Changes to a minibinder against a Thermosipho ferredoxin

The starting design was a helical minibinder of 91 residues, modelled against the thioredoxin-like [2Fe-2S] ferredoxin from Thermosipho. All structures and outcomes here came from computational prediction, and no binding was measured in an experiment.

Target sequence, possibly one domain of the protein: MNNLKKINVEICVGTACHLMGSNALVNMVETLSDEVKKHLNFKYSLCFGDCNKGHTPPIVRVNDTTYTSVTPEKLREIIFSCLEEIK

Starting binder sequence: PSKKAFAAMLINEFDFLMKQLKKKGKRAYSLAKMMLKSWVKKDKKLDRRVDRLFEEKIKPVLEKDGKLSEKDVKKFRKDFEKIVKEFKKEN

Here is the predicted structure of the unmutated complex.
Amino acid sequence: MNNLKKINVEICVGTACHLMGSNALVNMVETLSDEVKKHLNFKYSLCFGDCNKGHTPPIVRVNDTTYTSVTPEKLREIIFSCLEEIK
Amino acid sequence: PSKKAFAAMLINEFDFLMKQLKKKGKRAYSLAKMMLKSWVKKDKKLDRRVDRLFEEKIKPVLEKDGKLSEKDVKKFRKDFEKIVKEFKKEN
């Protein structure tokens, strides 16, 4: 039985998020260890609608919670906190 | 990846994890230890030295004080740097 609990992480890589540095988030996620990554479901999407609603990019959605102004360090901390809850 | 690049990655990961222990205290200990060990578990000597740093030096401070001070983090960073230096050394 290898069914692990997962954390759903969606990184918005649309034009506004890209200009505000979403590629740094993608790069940070790619450097996480395989042990951490096995708990993560990553999806990349466009977020034009969210950016047009006054939200500050980059936008990330984690388990139905939307985060704005996300830096690599902020995302690492969000992931750490979610891992604490599923351990 | 080169041993130099891997060592730099380990230092970066250690710095992040010590920050979490400063912020969240003792309750973050097990996850922080597991995350660092996930990078090192294929090298038995490195894994054992990391385990001892956590169990013998970091954990007692967390049990006593509840979280790490900036002084604690600086001290443990020096200890971790020694461990990484030994890892880079080869015959």

The binder lay against the target with its first two helices. Its F16, L17, Q20, K24, A28, L31, A32 and M35 gathered around the target's F80. On helix 1, N12 and E13 met the target's R76, while K19, K23 and K24 formed salt bridges with the target's E73, E77 and E84, respectively. The end of helix 2 and the following loop reached a second patch, made of the target's L32, S33, E35 and V36.

Each candidate was made from the baseline, meaning the best design up to that point, and compared with it. All changes were in the binder.

Candidate 1. D to N at position 47 scored level with the baseline. This helix 3 position had no steady contact with the target as either residue, so removing its negative charge took nothing obvious from the interface. The change was not kept.

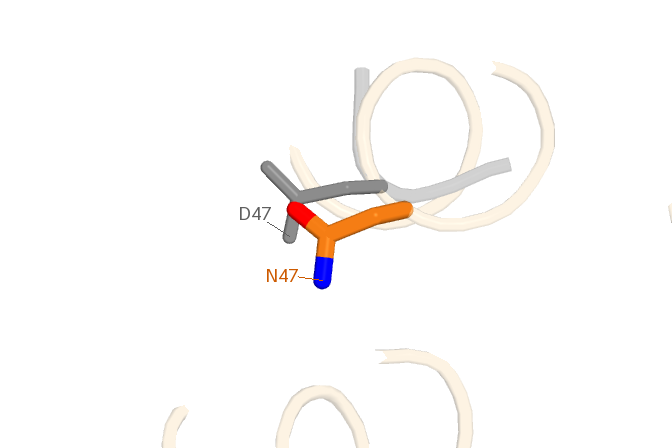
D to N at binder position 47, with no target residue near enough to draw; close-ups show the old side chain in gray, the new one in orange and target residues in blue. These views use one predicted model apiece and draw its polar contacts as dashes; the text goes by what most predictions agree on, which may be fewer bonds.

Candidate 2. L to M at position 17, K to R at position 19 and A to S at position 28 together gave a predicted loss. M17 on helix 1 and S28 on helix 2 still rested on the target's F80, and S28 added a hydrogen bond to the target's E84. R19 kept the salt bridge to the target's E73 but came near the like charge of its R76. Elsewhere, the binder's M35 reached the target's L83, while N12 lost its hydrogen bond to R76. That lost bond or a polar serine beside the aromatic ring may have been costly, but no change was isolated. The baseline stood.

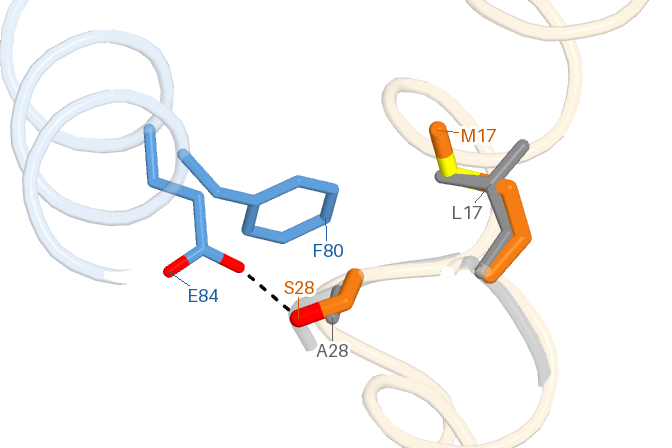
A to S at position 28 and L to M at position 17, with the target's F80 and E84.

Candidate 3. F to L at position 16, A to Y at position 32 and S to H at position 38 scored far below the baseline. The binder could no longer be placed with confidence, leaving only the old contacts to interpret. F16 on helix 1 had spanned the target's R76, E77 and F80, a surface leucine would probably cover less well. On helix 2, A32 had touched the target's F80, and S38 had hydrogen-bonded to its S33 and lain against its E35. Larger rings might have crowded either spot. All three changes were dropped.

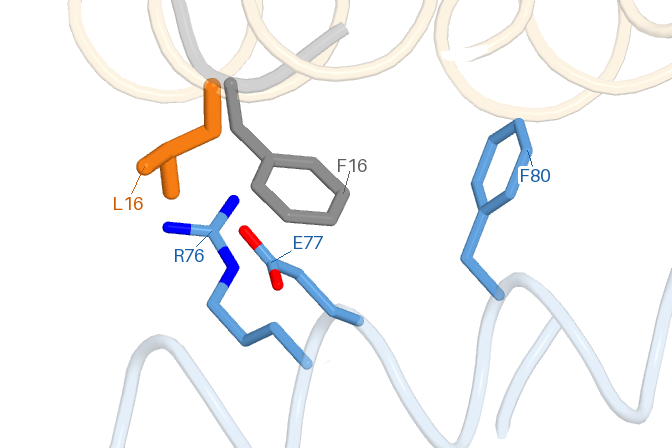
F to L at position 16, overlaid on the baseline's pose, with the target's R76, E77 and F80.

Candidate 4. With K to E at position 24 and K to H at position 41, the predicted loss was large. No reliable pose emerged. K24 on helix 1 had lain against the target's F80, hydrogen-bonded to its S81 and paired with its E84, while K41 in the loop had paired with the target's E35. Glutamate would face a like charge, and histidine is shorter than lysine and mostly neutral. Both changes plausibly undid a charge pairing, and neither was kept.

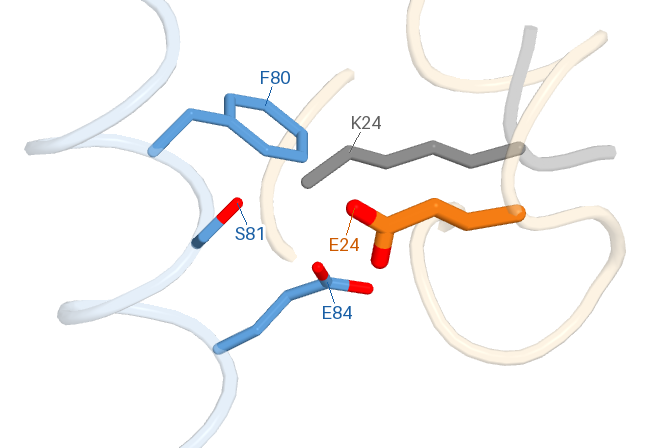
K to E at position 24, with the target's F80, S81 and E84.

Candidate 5. K to D at position 42 and I to V at position 58 left the score about where it was. Neither the loop position 42 nor the helix 3 position 58 touched the target steadily, before or after. Even a charge reversal next door to the binder's K41 was tolerated here. The baseline stayed.

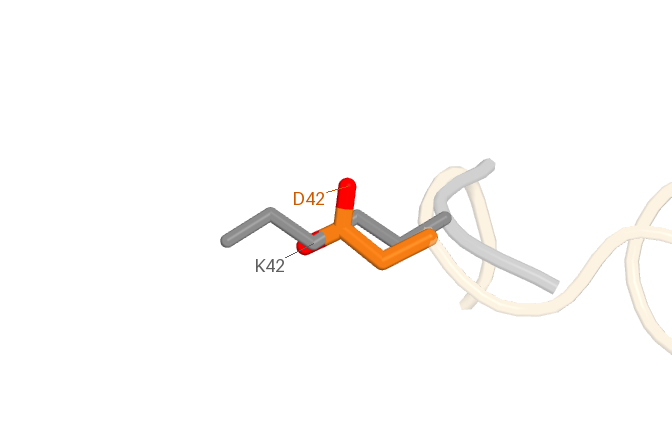
K to D at position 42, with no target residue close enough to be shown.

Candidate 6. N to D at position 12 and K to R at position 24 produced a predicted gain. Both sat on helix 1. D12 turned a hydrogen bond with the target's R76 into a salt bridge. R24 still engaged the target's F80, S81 and E84, and added a hydrogen bond to the backbone of its E77. Arginine's broad guanidinium group can donate hydrogen bonds in several directions, which seemed to suit this cluster of acceptors. Either change or both could have helped, and the pair entered the baseline.

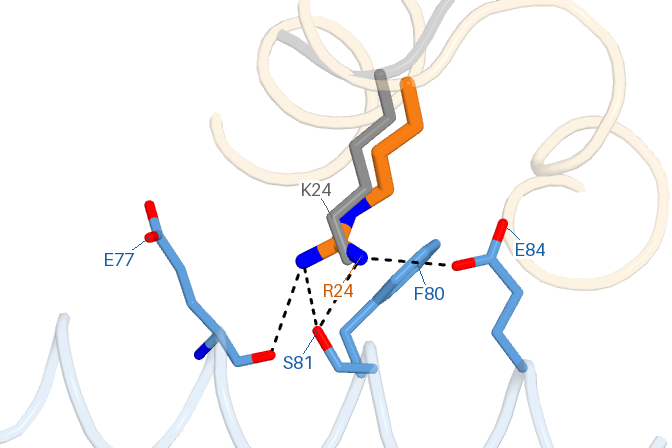
K to R at position 24, with the target's E77, F80, S81 and E84.

Candidate 7. K to E at position 19 with A to G at position 28 was inferior by the score. E19 lost the salt bridge to the target's E73, as expected of an acid facing an acid. G28 only grazed the target's F80 and E84, whereas alanine had packed against F80; glycine also tends to destabilize helices. The binder's A32 regained contact with F80, but R24 lost its hydrogen bonds to the target's S81 and E77 backbone. Both changes were plausible causes and were discarded.

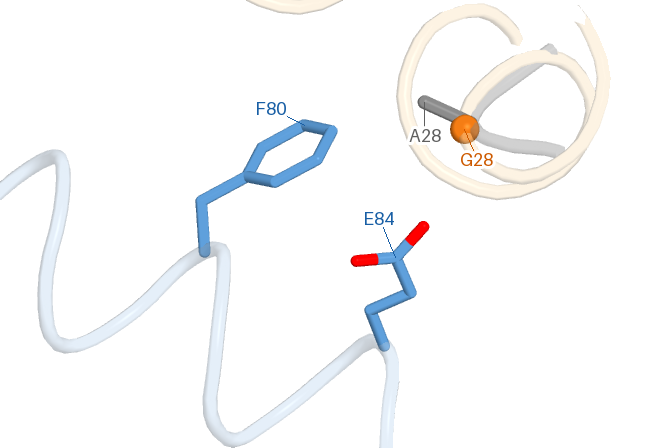
A to G at position 28, with the target's F80 and E84.

Candidate 8. Q to K at position 20, W to H at position 39 and K to Y at position 41 brought a large predicted loss. The placement of the binder became uncertain. In the baseline, Q20 had rested on the target's F80, W39 at the end of helix 2 had covered its T31, L32 and S33, and K41 had only brushed its E35. The changes put a charge beside F80, shrank a ring and removed a charge from the loop, and their effects could not be separated. None was carried forward.

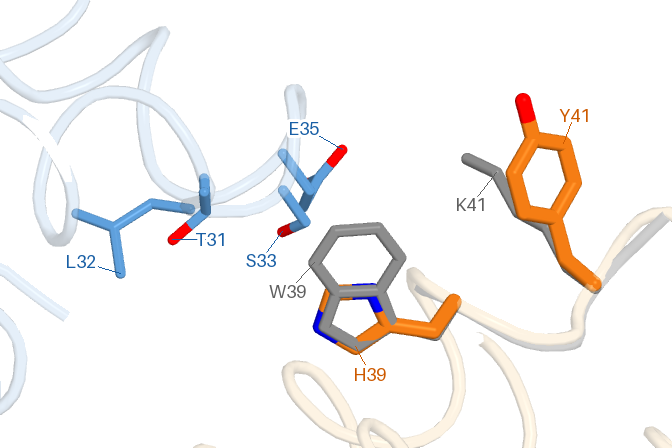
W to H at position 39 and K to Y at position 41, overlaid on the baseline's pose, with the target's T31, L32, S33 and E35.

Candidate 9. M to W at position 34 scored above the baseline. Methionine at this helix 2 position had packed only against the target's E35. Tryptophan extended over the target's E35, V36, H39 and K87, while the binder's M35 gained contact with the target's L83 and its K41 settled against E35. The broad indole ring probably covered surface that methionine had left open. As the only change, W34 could take the credit, and it joined the baseline.

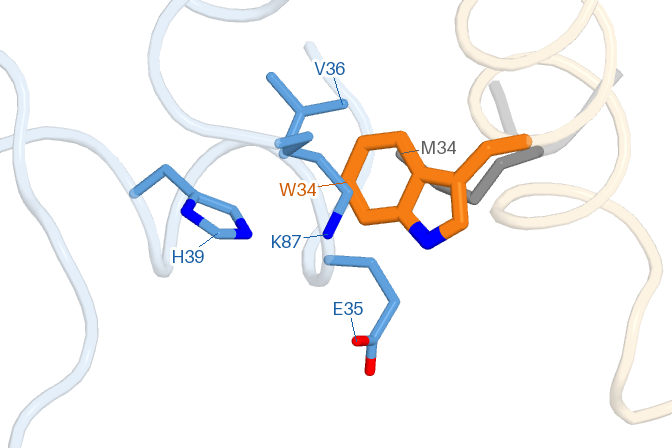
M to W at position 34, with the target's E35, V36, H39 and K87.

Candidate 10. M to F at position 9 resulted in a predicted loss. Both side chains at this helix 1 position made only glancing contact with the target's T31, so the ring gained no useful surface. The binder's M35 also lost its contact with the target's L83. The rigid ring may have disturbed the binder's own packing, though the contacts did not establish this. M9 was retained.

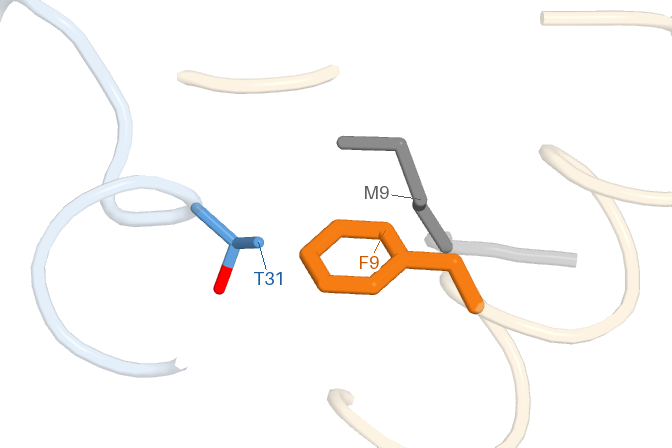
M to F at position 9, with the target's T31.

Candidate 11. M to F at position 9, paired with V to I at position 61, scored below the baseline. F9 again skimmed the target's T31, and the contact between the binder's M35 and the target's L83 again disappeared. Position 61 on helix 3 made no lasting target contact with either side chain. The result resembled that of F9 alone, and the pair was set aside.

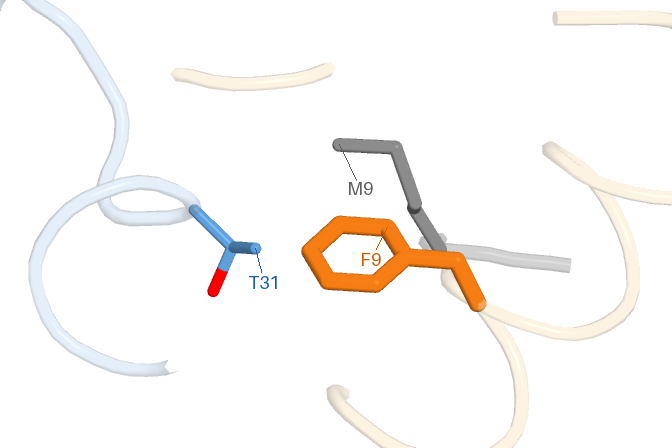
M to F at position 9 in candidate 11, with the target's T31.

Candidate 12. E to D at position 13 and R to T at position 24 were far inferior by the score. D13 on helix 1 preserved the salt bridge to the target's R76, but the short, neutral T24 held none of arginine's contacts with the target's E77, F80, S81 and E84. The pose shifted, and the binder's K19 and K41 lost their contacts with the target's E73 and E35, respectively. Position 24 was the likelier cause, although it was not changed alone. The baseline held.

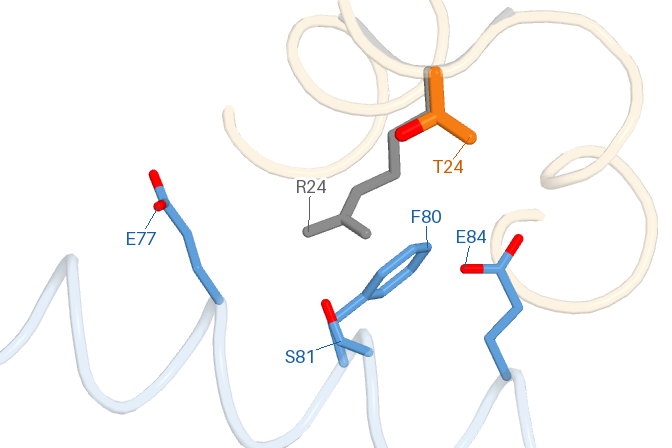
R to T at position 24, with the target's E77, F80, S81 and E84.

Candidate 13. Q to F at position 20 scored far below the baseline. Glutamine had packed against the target's F80 from helix 1, and with phenylalanine no dependable pose was found. Pairing aromatic rings can be favorable, but this spot may have lacked room for one or needed a neutral polar group. The latter would also fit candidate 8, which carried lysine here. Q20 stayed.

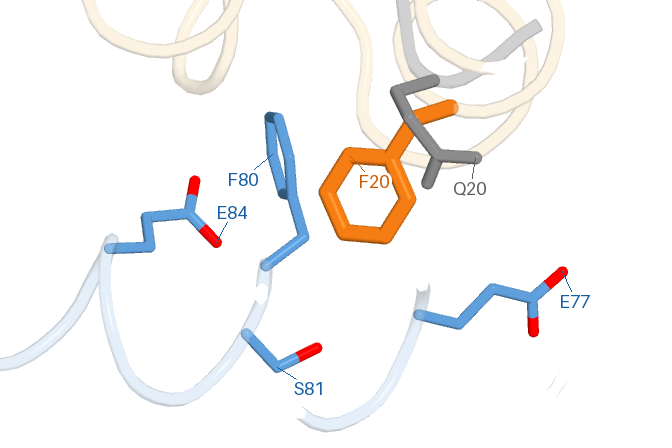
Q to F at position 20, with the target's E77, F80, S81 and E84.

Candidate 14. M to F at position 9, K to R at position 19 and K to E at position 42 amounted to a predicted loss. F9 remained marginal against the target's T31, R19 did not hold the salt bridge to its E73, and position 42 stayed out of contact. The binder's F16 and R27 gained packing on the target's E73 and E84, respectively, but R24 traded its hydrogen bond to S81 for simple packing, and M35 left the target's L83. F9 had been unfavorable alone and could have accounted for the result. Nothing was kept.

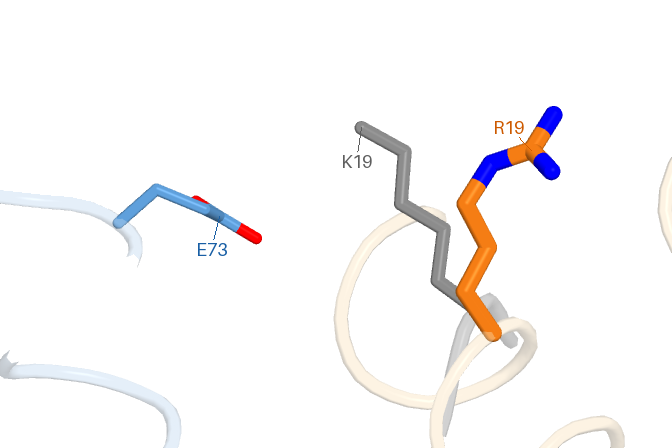
K to R at position 19, with the target's E73.

Candidate 15. K to R at position 19 with V to I at position 84 scored about even with the baseline. R19 formed the salt bridge to the target's E73, and the binder's F16 also reached that residue. However, R19 lay close to the target's positive R76, which may have offset any benefit. Binder position 84, on helix 4, had no steady target contact either way. The baseline was unchanged.

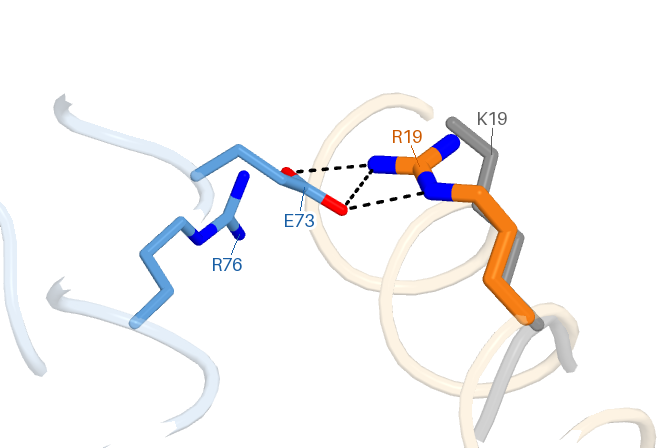
K to R at position 19, with the target's E73 and R76.

Candidate 16. For A to R at position 28 and S to Q at position 38, the score fell far below the baseline. The prediction did not settle on a trustworthy pose. Both changes enlarged small helix 2 residues that had sat directly against the target, A28 on F80 and S38 on S33 and E35. Crowding was a reasonable inference, consistent with candidate 3, which had also enlarged position 38. Neither change was isolated or retained.

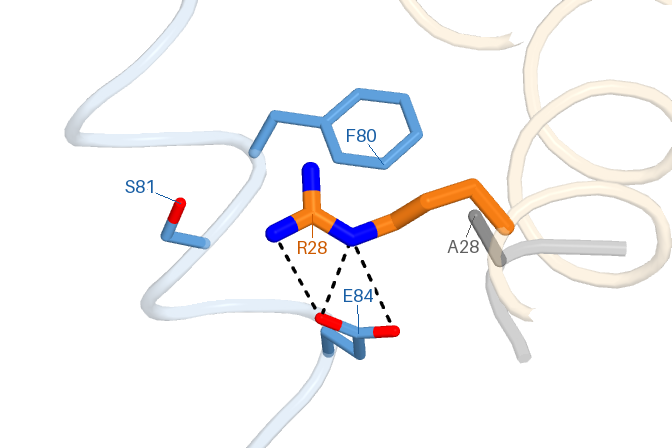
A to R at position 28, with the target's F80, S81 and E84.

Candidate 17. K to R at position 19, W to H at position 39 and V to A at position 73 were superior by the score. R19 paired with the target's E73, still near its R76, and the binder's F16 gained packing on E73. The binder's smaller H39 kept contact with the target's L32 and S33 but gave up T31. Binder position 73, on helix 4, had no steady target contact before or after. The contacts did not clearly explain the gain, since R19 had made the same interactions in candidate 15 without one. Histidine's acceptance here did suggest that the loss in candidate 8 owed more to positions 20 or 41. All three changes were kept.

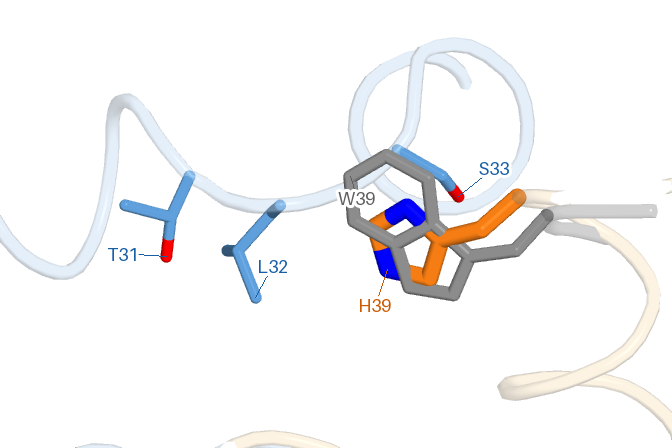
W to H at position 39, with the target's T31, L32 and S33.

Candidate 17 was the best design overall, scoring far above the start with a confidently predicted interface. It carried D12, R19, R24, W34, H39 and A73.

Final binder sequence: PSKKAFAAMLIDEFDFLMRQLKKRGKRAYSLAKWMLKSHVKKDKKLDRRVDRLFEEKIKPVLEKDGKLSEKDAKKFRKDFEKIVKEFKKEN

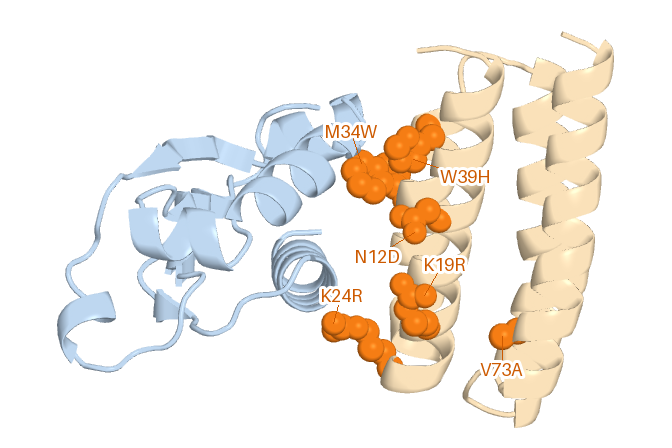
The whole final complex, with the target in pale blue, the binder in pale orange and side chains that differ from the start as orange spheres.

For this target, the predictions favored a close, mostly nonpolar fit around its F80, supplied by the binder's F16, L17, L31 and M35, the small A28 and A32, and the neutral Q20. Around that center they favored complementary charges: acids at binder positions 12 and 13 for the target's R76, and long basic side chains at 19, 23 and 41 for its E73, E77 and E35. Arginine at 24 tied together the target's E77, F80, S81 and E84, with the binder's R27 also pairing with E84. At the second patch, the clearest single gain was tryptophan at 34, lying over the target's E35, V36 and K87. Serine at 38 and either tryptophan or histidine at 39 suited the target's L32 and S33 loop.

The predictions directly disfavored phenylalanine at binder positions 9 and 20. With less certainty, because these changes came in groups, they argued against acids at 19 or 24, a short side chain at 24, leucine at 16, glycine at 28, and bulk at 28, 32 or 38.